# A Nanobody on the Surface of a YncE Family Protein

The site on this YncE family protein from Mycobacteriales posed a problem of mixed chemistry. Valines, leucines and an isoleucine offered nonpolar surface, while acidic side chains, an asparagine and backbone groups lay close by. A binder had to cover the hydrocarbon without leaving polar groups cut off from both water and a partner. All structures and binding effects described here were computed, and none was measured.

Target sequence: MIEAETLTVTDTIAAGRSPHDVAVDPSTRTAFVPNADDGTVSVIDLETLTVTDTLRVGKQPYGATVDPNNHTAYVVNVADDSVSVIER

Starting nanobody (VHH): QVQLQESGGGLVQPGGSLRLSCIASGRGINILIMGWFRQVPGKERTFVSGITWSGGDPYYVNSVKGRFTISRDRAKNTVYLQMNSLKPEDTAVYYCAALLYAEINPYWGQGTQVTVSS

Predicted structure:
């Protein structure tokens, strides 16, 4: 039985790279999907394949990546030239 | 709206192989992730494997790693599950699932029976 974790955006920093459309962290059974038109990121529970949360980030989030060691997600906001940091 | 059609189930001996297929059809299909779930009668449906549609990044439940391989053909809107080294514990109805962009819940197929028995 797996309970959903509370996720919050804790920082936004400048970046110059474009990560993947969907970032998967298999060890936490979580995926992150940027929604460019909405300025949000959908959080997906991979065990149910359902959206469990929607987080506000910067303008035009276009890509996401996950650090496999600390499970931090990074979302590139291309209209803001910034990166949102999503921590557990 | 999307319809999912599974195929490839059947009866196989332990150690055998099967390949499942699932085709997604419908209007305005924008797939984020497709995957496979399985259900034994009287129990909850459980996750088996999934694959991201754009990047093709697979993920698996631990009990099938090394035995099952998920893949997809984006041109055909089809996901596959190659099931090798099958065990009696893999016996279940296998369901295809697809999560589309801008949707909260996945679409489900009707299921295909896999039976592993001597």
């Amino acid at each position: 039985m797996i309970e959903a974790e509370t996720l919050t955006v804790t920082d936004t920093i400048a970046a110059g790279r474009s990560p993947h459309d969907v970032a998967v962290d298999p060890s936490t059974r979580t995926a992150f999907v940027p929604n460019a038109d909405d300025g949000t990121v959908s959080v997906i529970d991979l065990e149910t394949l359902t959206v469990t949360d929607t987080l506000r980030v910067g303008k035009q989030p276009y890509g996401a990546t996950v650090d496999p060691n600390n499970h931090t997600a990074y979302v590139v906001n291309v209209a803001d030239d910034s990166v949102s940091v999503i921590e557990r | 709206q999307v319809q999912l059609q599974e195929s490839g189930g059947g009866l196989v001996q332990p150690g055998g192989s099967l390949r499942l297929s699932c085709i997604a059809s419908g209007r305005g299909i924008n797939i984020l992730i497709m995957g496979w779930f399985r259900q034994v009668p009287g129990k909850e449906r459980t996750f088996v494997s999934g694959i991201t549609w754009s990047g093709g990044d697979p993920y698996y439940v631990n009990s099938v790693k090394g035995r099952f391989t998920i893949s997809r053909d984006r041109a055909k809107n089809t996901v596959y599950l190659q099931m090798n080294s099958l065990k009696p514990e893999d016996t279940a109805v296998y369901y295809c699932a697809a999560l589309l962009y801008a949707e909260i819940n996945p679409y489900w197929g009707q299921g295909t029976q896999v039976t592993v028995s001597s």

Residues are numbered sequentially along each chain, without an antibody numbering scheme. Each round made one edit to the nanobody's baseline, the best design up to that point, and was judged against it.

## The CDR2 flank at Leu46

In round 1, Tyr59Arg had a strongly negative predicted effect. The tyrosine had rested against the target's Leu46, whereas the arginine variant could not be placed reliably on the target. A flexible, charged side chain was probably a poor substitute for an aromatic face beside leucine. The edit was dropped.

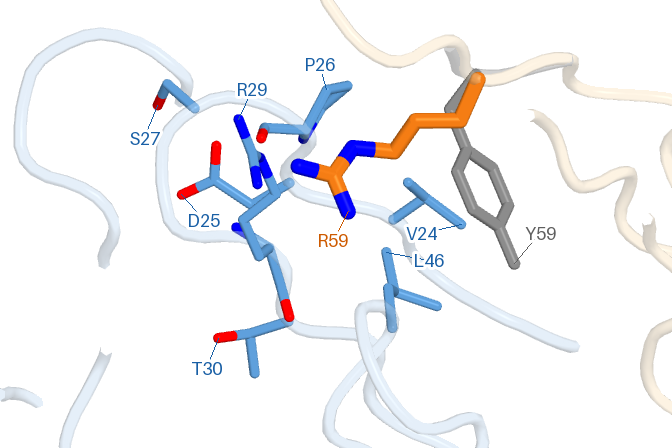
Tyr59Arg laid onto the earlier design's pose near target Val24, Pro26 and Leu46, with the old side chain in gray, the new one in orange and target residues in blue. Throughout, dashed lines are the polar contacts of just the one model drawn; some don't hold up in repeat predictions, and the text doesn't count them.

The predicted effect of Tyr59Trp, in round 2, was positive. Tryptophan kept the contact with target Leu46, extended it to Val24 and Pro26, and formed a hydrogen bond to the Leu46 backbone. Elsewhere, the binder's Ile33 gained contact with target Ile44, and its Leu99 lost contact with target Leu49. The indole probably suited this patch because it combines a broad nonpolar face with an NH donor. Trp59 entered the baseline.

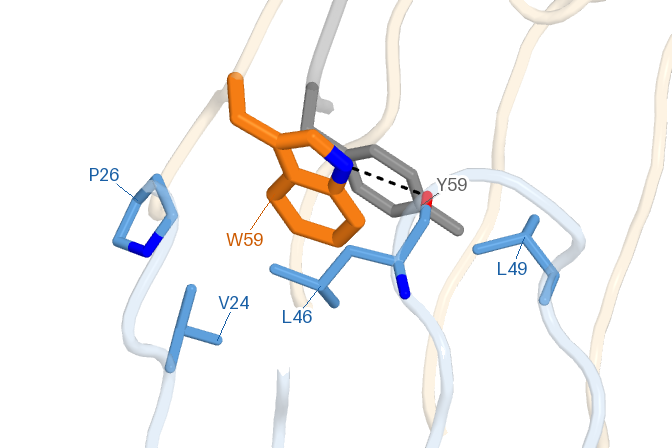
Tyr59Trp with target Val24, Pro26, Leu46 and Leu49.

## CDR3 along Val51 and Leu49

Round 3 brought Ile104Arg, and the predicted effect was neutral. Isoleucine had been joined to target Val51 by a backbone-to-backbone hydrogen bond. Arginine preserved this bond, lay against the valine and added a hydrogen bond to its backbone. The main-chain pairing, which either residue could supply, may have mattered more than the side chain. Ile104 stayed.

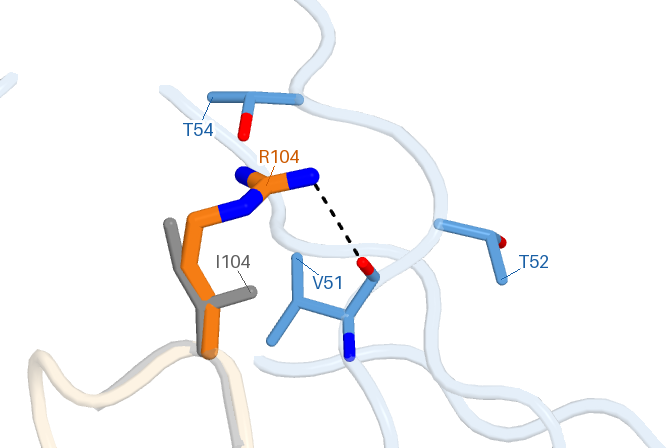
Ile104Arg with target Val51, Thr52 and Thr54.

Pro106Tyr followed in round 4, with a large negative predicted effect. Proline had sat against target Leu49, and with tyrosine there was no trustworthy model of the complex. The larger ring may not have fitted, or the loop may have needed proline's restricted backbone. Proline was retained.

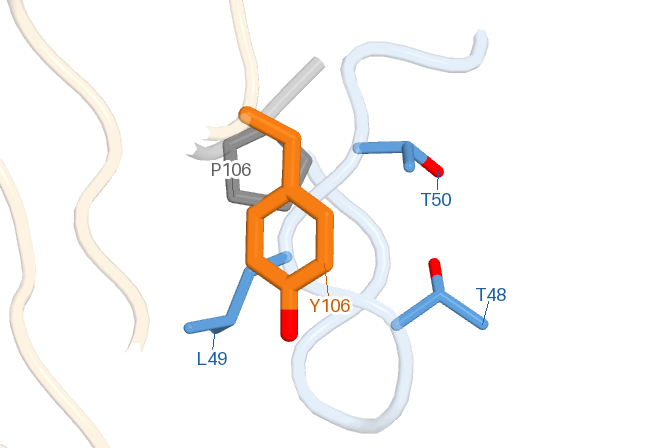
Pro106Tyr laid onto the earlier design's pose beside target Thr48, Leu49 and Thr50.

## CDR1 on the aliphatic surface

For Ile33His, in round 5, the predicted effect was sharply negative. The binder's isoleucine had met target Ile44 and Leu49, hydrocarbon against hydrocarbon, while the histidine variant had no dependable binding geometry. Such neighbors would offer little to the polar nitrogens of an imidazole. The baseline was unchanged.

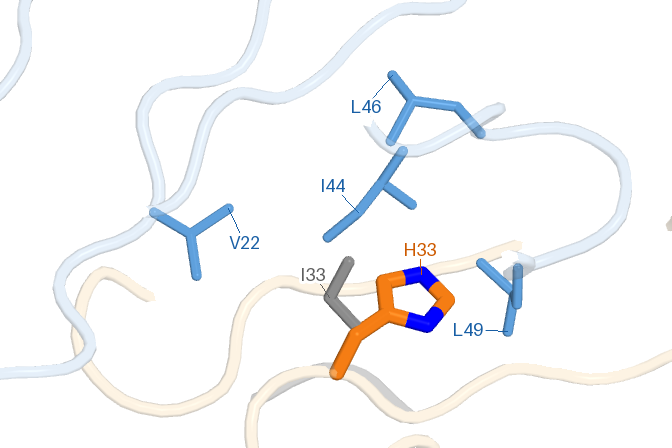
Ile33His laid onto the earlier design's pose among target Val22, Ile44, Leu46 and Leu49.

Round 6 tried Ile33Asn, whose predicted effect was also strongly negative. A design with isoleucine settled against target Ile44 and Leu49 again gave way to an uncertain complex. Since asparagine is close to isoleucine in size, bulk alone was an unlikely explanation, and both results pointed to a cost of burying polar atoms here. Ile33 remained.

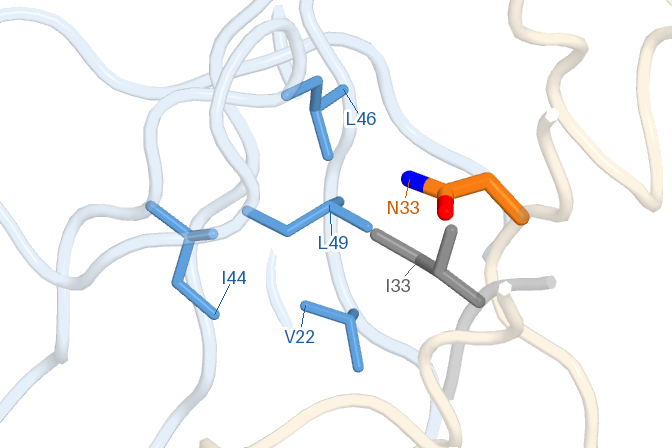
Ile33Asn with target Val22, Ile44, Leu46 and Leu49.

With Leu32Thr in round 7, the predicted effect was negligible. Leucine had touched target Val22 and Val33, and the shorter threonine reached only Val33. Meanwhile, the binder's Trp59 picked up target Leu49 and its Tyr101 picked up target Asn35, which may have offset the loss. The edit was not adopted.

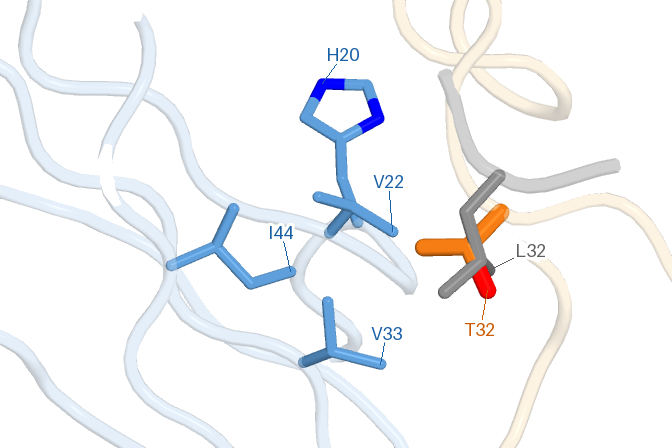
Leu32Thr with target His20, Val22, Val33 and Ile44.

Leu32Ile, in round 8, left predicted binding about the same. Isoleucine likewise kept target Val33 and gave up Val22, this time without gains elsewhere. The reach to Val22 therefore seemed dispensable, and position 32 appeared more tolerant than its neighbor. Leucine stayed in place.

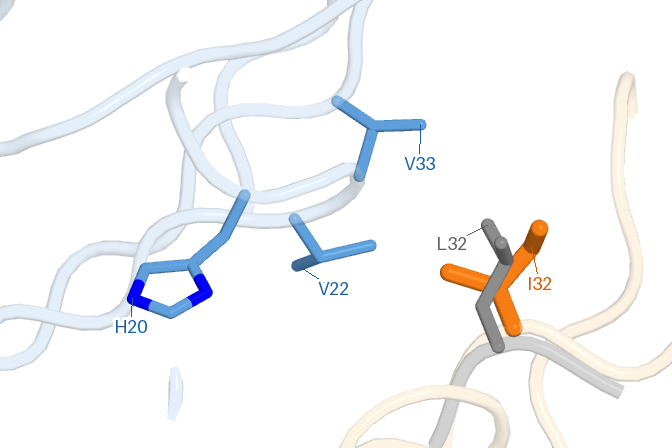
Leu32Ile with target His20, Val22 and Val33.

## CDR3 near Val51 and Ile44

In round 9 the edit was Glu103Ile, and its predicted effect was negative. Glutamate had only grazed target Val51, and isoleucine did no more. The contacts did not account for the decline, and the edit was discarded.

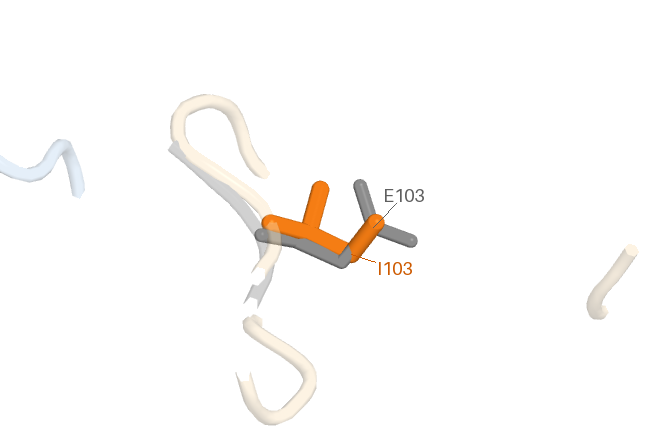
Glu103Ile, with no target residue close enough to be drawn.

A strongly negative predicted effect accompanied Leu99Phe in round 10. Leucine had fitted against target Ile44, but the phenylalanine variant could not be positioned with any certainty. Both side chains are nonpolar, so the likelier difficulty was the size and rigid, flat shape of the ring. Leu99 was kept.

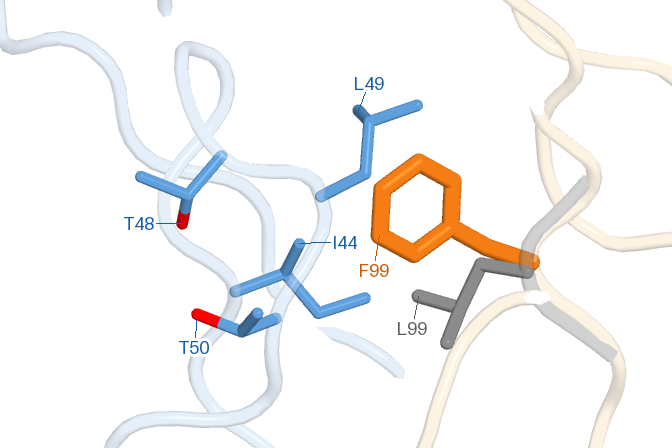
Leu99Phe laid onto the earlier design's pose near target Ile44, Thr48, Leu49 and Thr50.

Glu103Ala, in round 11, had essentially no predicted effect. Like glutamate, alanine stayed at the margin of target Val51. Because the charge could go without penalty, the earlier result with isoleucine perhaps reflected its branching or exposed nonpolar bulk. The baseline kept Glu103.

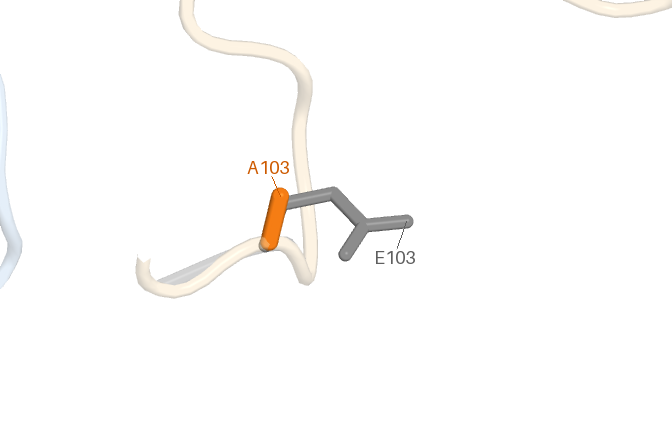
Glu103Ala, with no target residue near enough to appear.

## Asp21, Val51 and Asn35

Round 12 introduced Ser54Asn, for which the predicted effect was positive. Serine had scarcely reached target Asp21, whereas asparagine lay against it and formed a hydrogen bond. The longer side chain plausibly brought its amide donor within range of the acidic residue. Asn54 was carried forward.

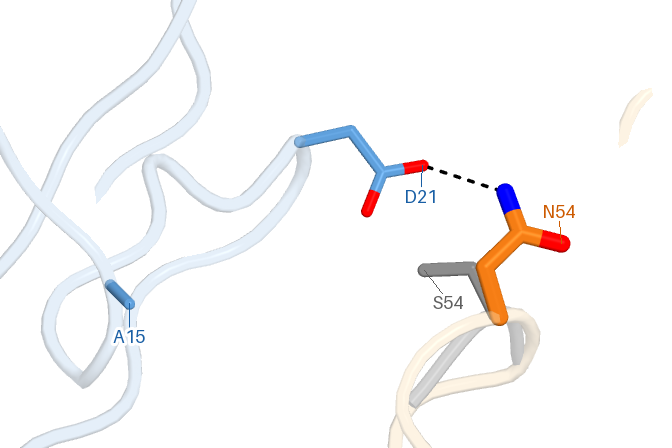
Ser54Asn with target Ala15 and Asp21.

Ile104Arg returned in round 13, on the baseline containing Asn54, and the predicted effect was again neutral. Both residues touched target Val51 and paired with it through the main chain, and arginine added a hydrogen bond to its backbone. An exposed hydrogen bond often does little more than replace one to water, which may have been the case here. Isoleucine was retained.

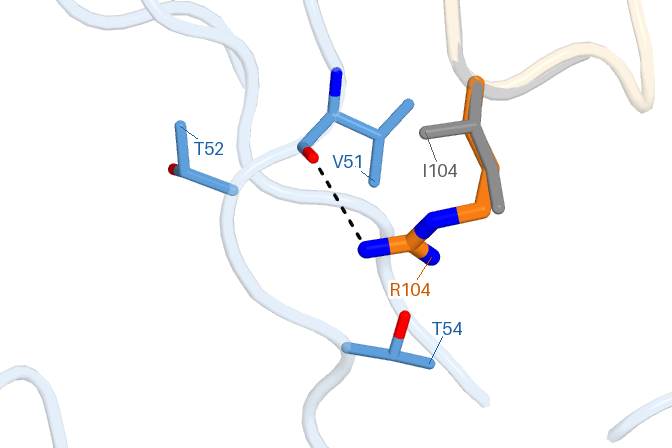
Ile104Arg with target Val51, Thr52 and Thr54.

In round 14, Tyr101Arg produced a positive predicted effect. Tyrosine had only skimmed target Pro34, Asn35 and Ala36. Arginine formed hydrogen bonds to the Pro34 backbone and to Asn35, probably because its flexible chain could deliver donors to groups that the rigid ring had not engaged. Arg101 joined the baseline.

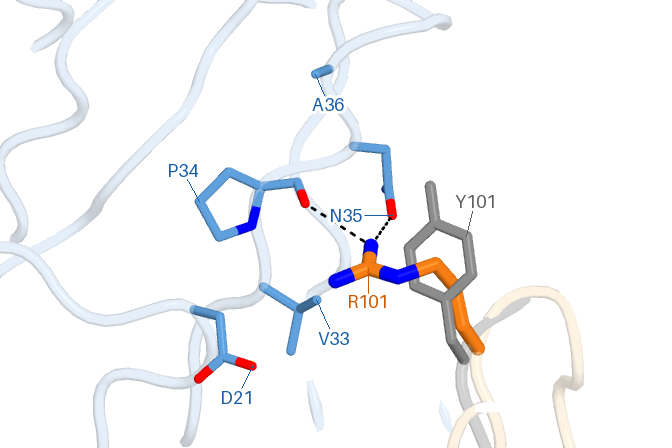
Tyr101Arg with target Asp21, Val33, Pro34, Asn35 and Ala36.

## The CDR3 stem beside Leu49 and Ile44

The predicted effect of Ala97Ile in round 15 was negative. Alanine had hardly touched target Leu49, and isoleucine made full contact with it, but the binder's framework residue Phe37 lost its contact with target Glu47. The added bulk may have disturbed a neighboring fit worth more than the new contact. Ala97 remained.

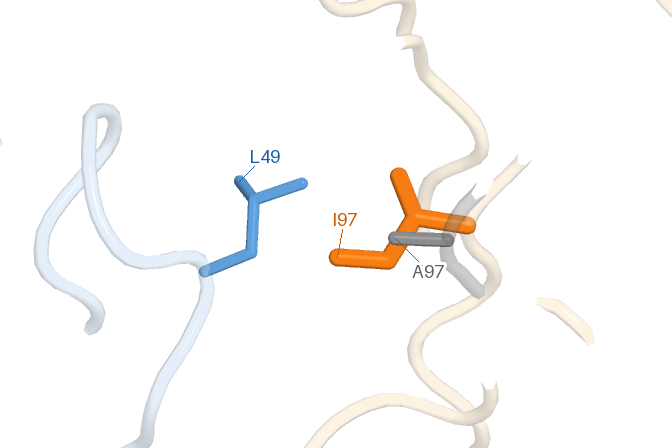
Ala97Ile beside target Leu49.

Round 16 repeated Leu99Phe, now alongside Asn54 and Arg101, and the predicted effect was once more strongly negative. The leucine design had held its contact with target Ile44, while the variant again lacked a credible placement. The polar additions did not appear to compensate for a ring at this position, and the edit was dropped.

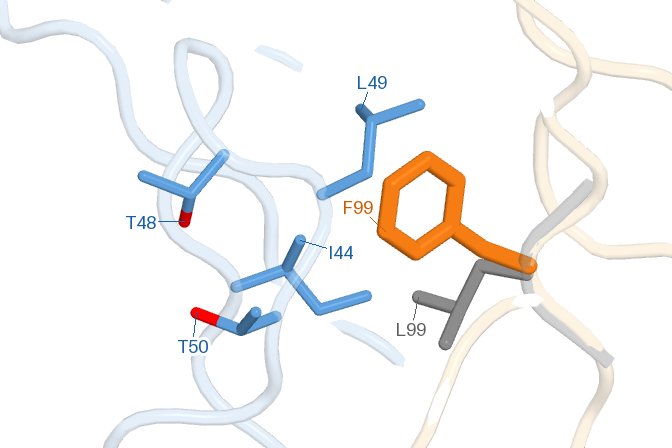
Leu99Phe laid onto the earlier design's pose next to target Ile44, Thr48, Leu49 and Thr50.

## The assembled interface

The best design overall came from round 14 and carried Tyr59Trp, Ser54Asn and Tyr101Arg. Its interface was modelled with confidence, and its predicted binding was far better than that of the starting nanobody.

Final nanobody: QVQLQESGGGLVQPGGSLRLSCIASGRGINILIMGWFRQVPGKERTFVSGITWNGGDPWYVNSVKGRFTISRDRAKNTVYLQMNSLKPEDTAVYYCAALLRAEINPYWGQGTQVTVSS

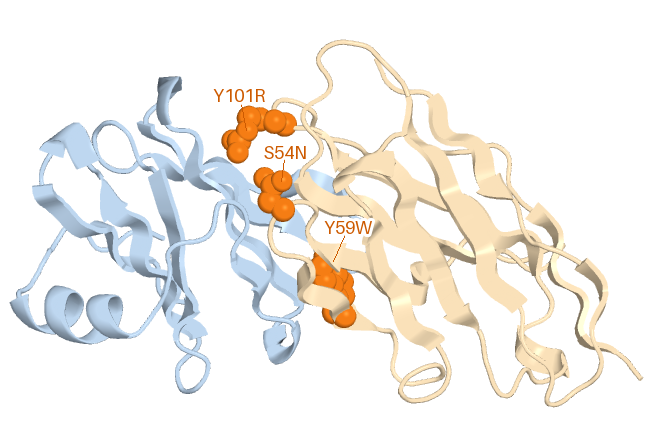
The whole final complex, with the target in pale blue, the binder in pale orange and the side chains that differ from the start as orange spheres.

The predictions favored a compact nonpolar center, with the binder's Ile33, Leu99 and Pro106 together covering target Val22, Ile44 and Leu49. The binder's Phe37, Phe47 and Thr52 also contributed contacts, though they were never varied. Around this center, the predictions favored tryptophan at binder position 59 over target Val24, Pro26 and Leu46, asparagine at 54 facing Asp21, and arginine at 101 reaching Pro34 and Asn35. Position 104 paired with the backbone of target Val51 as either isoleucine or arginine, and position 32 accepted leucine, isoleucine or threonine.

The predictions disfavored polar side chains at binder position 33, arginine at 59, aromatic rings at 99 and 106, and isoleucine at 97 and 103. On this target they favored leaving the close nonpolar fit intact and placing hydrogen-bond donors where side chains at its edge could reach a partner.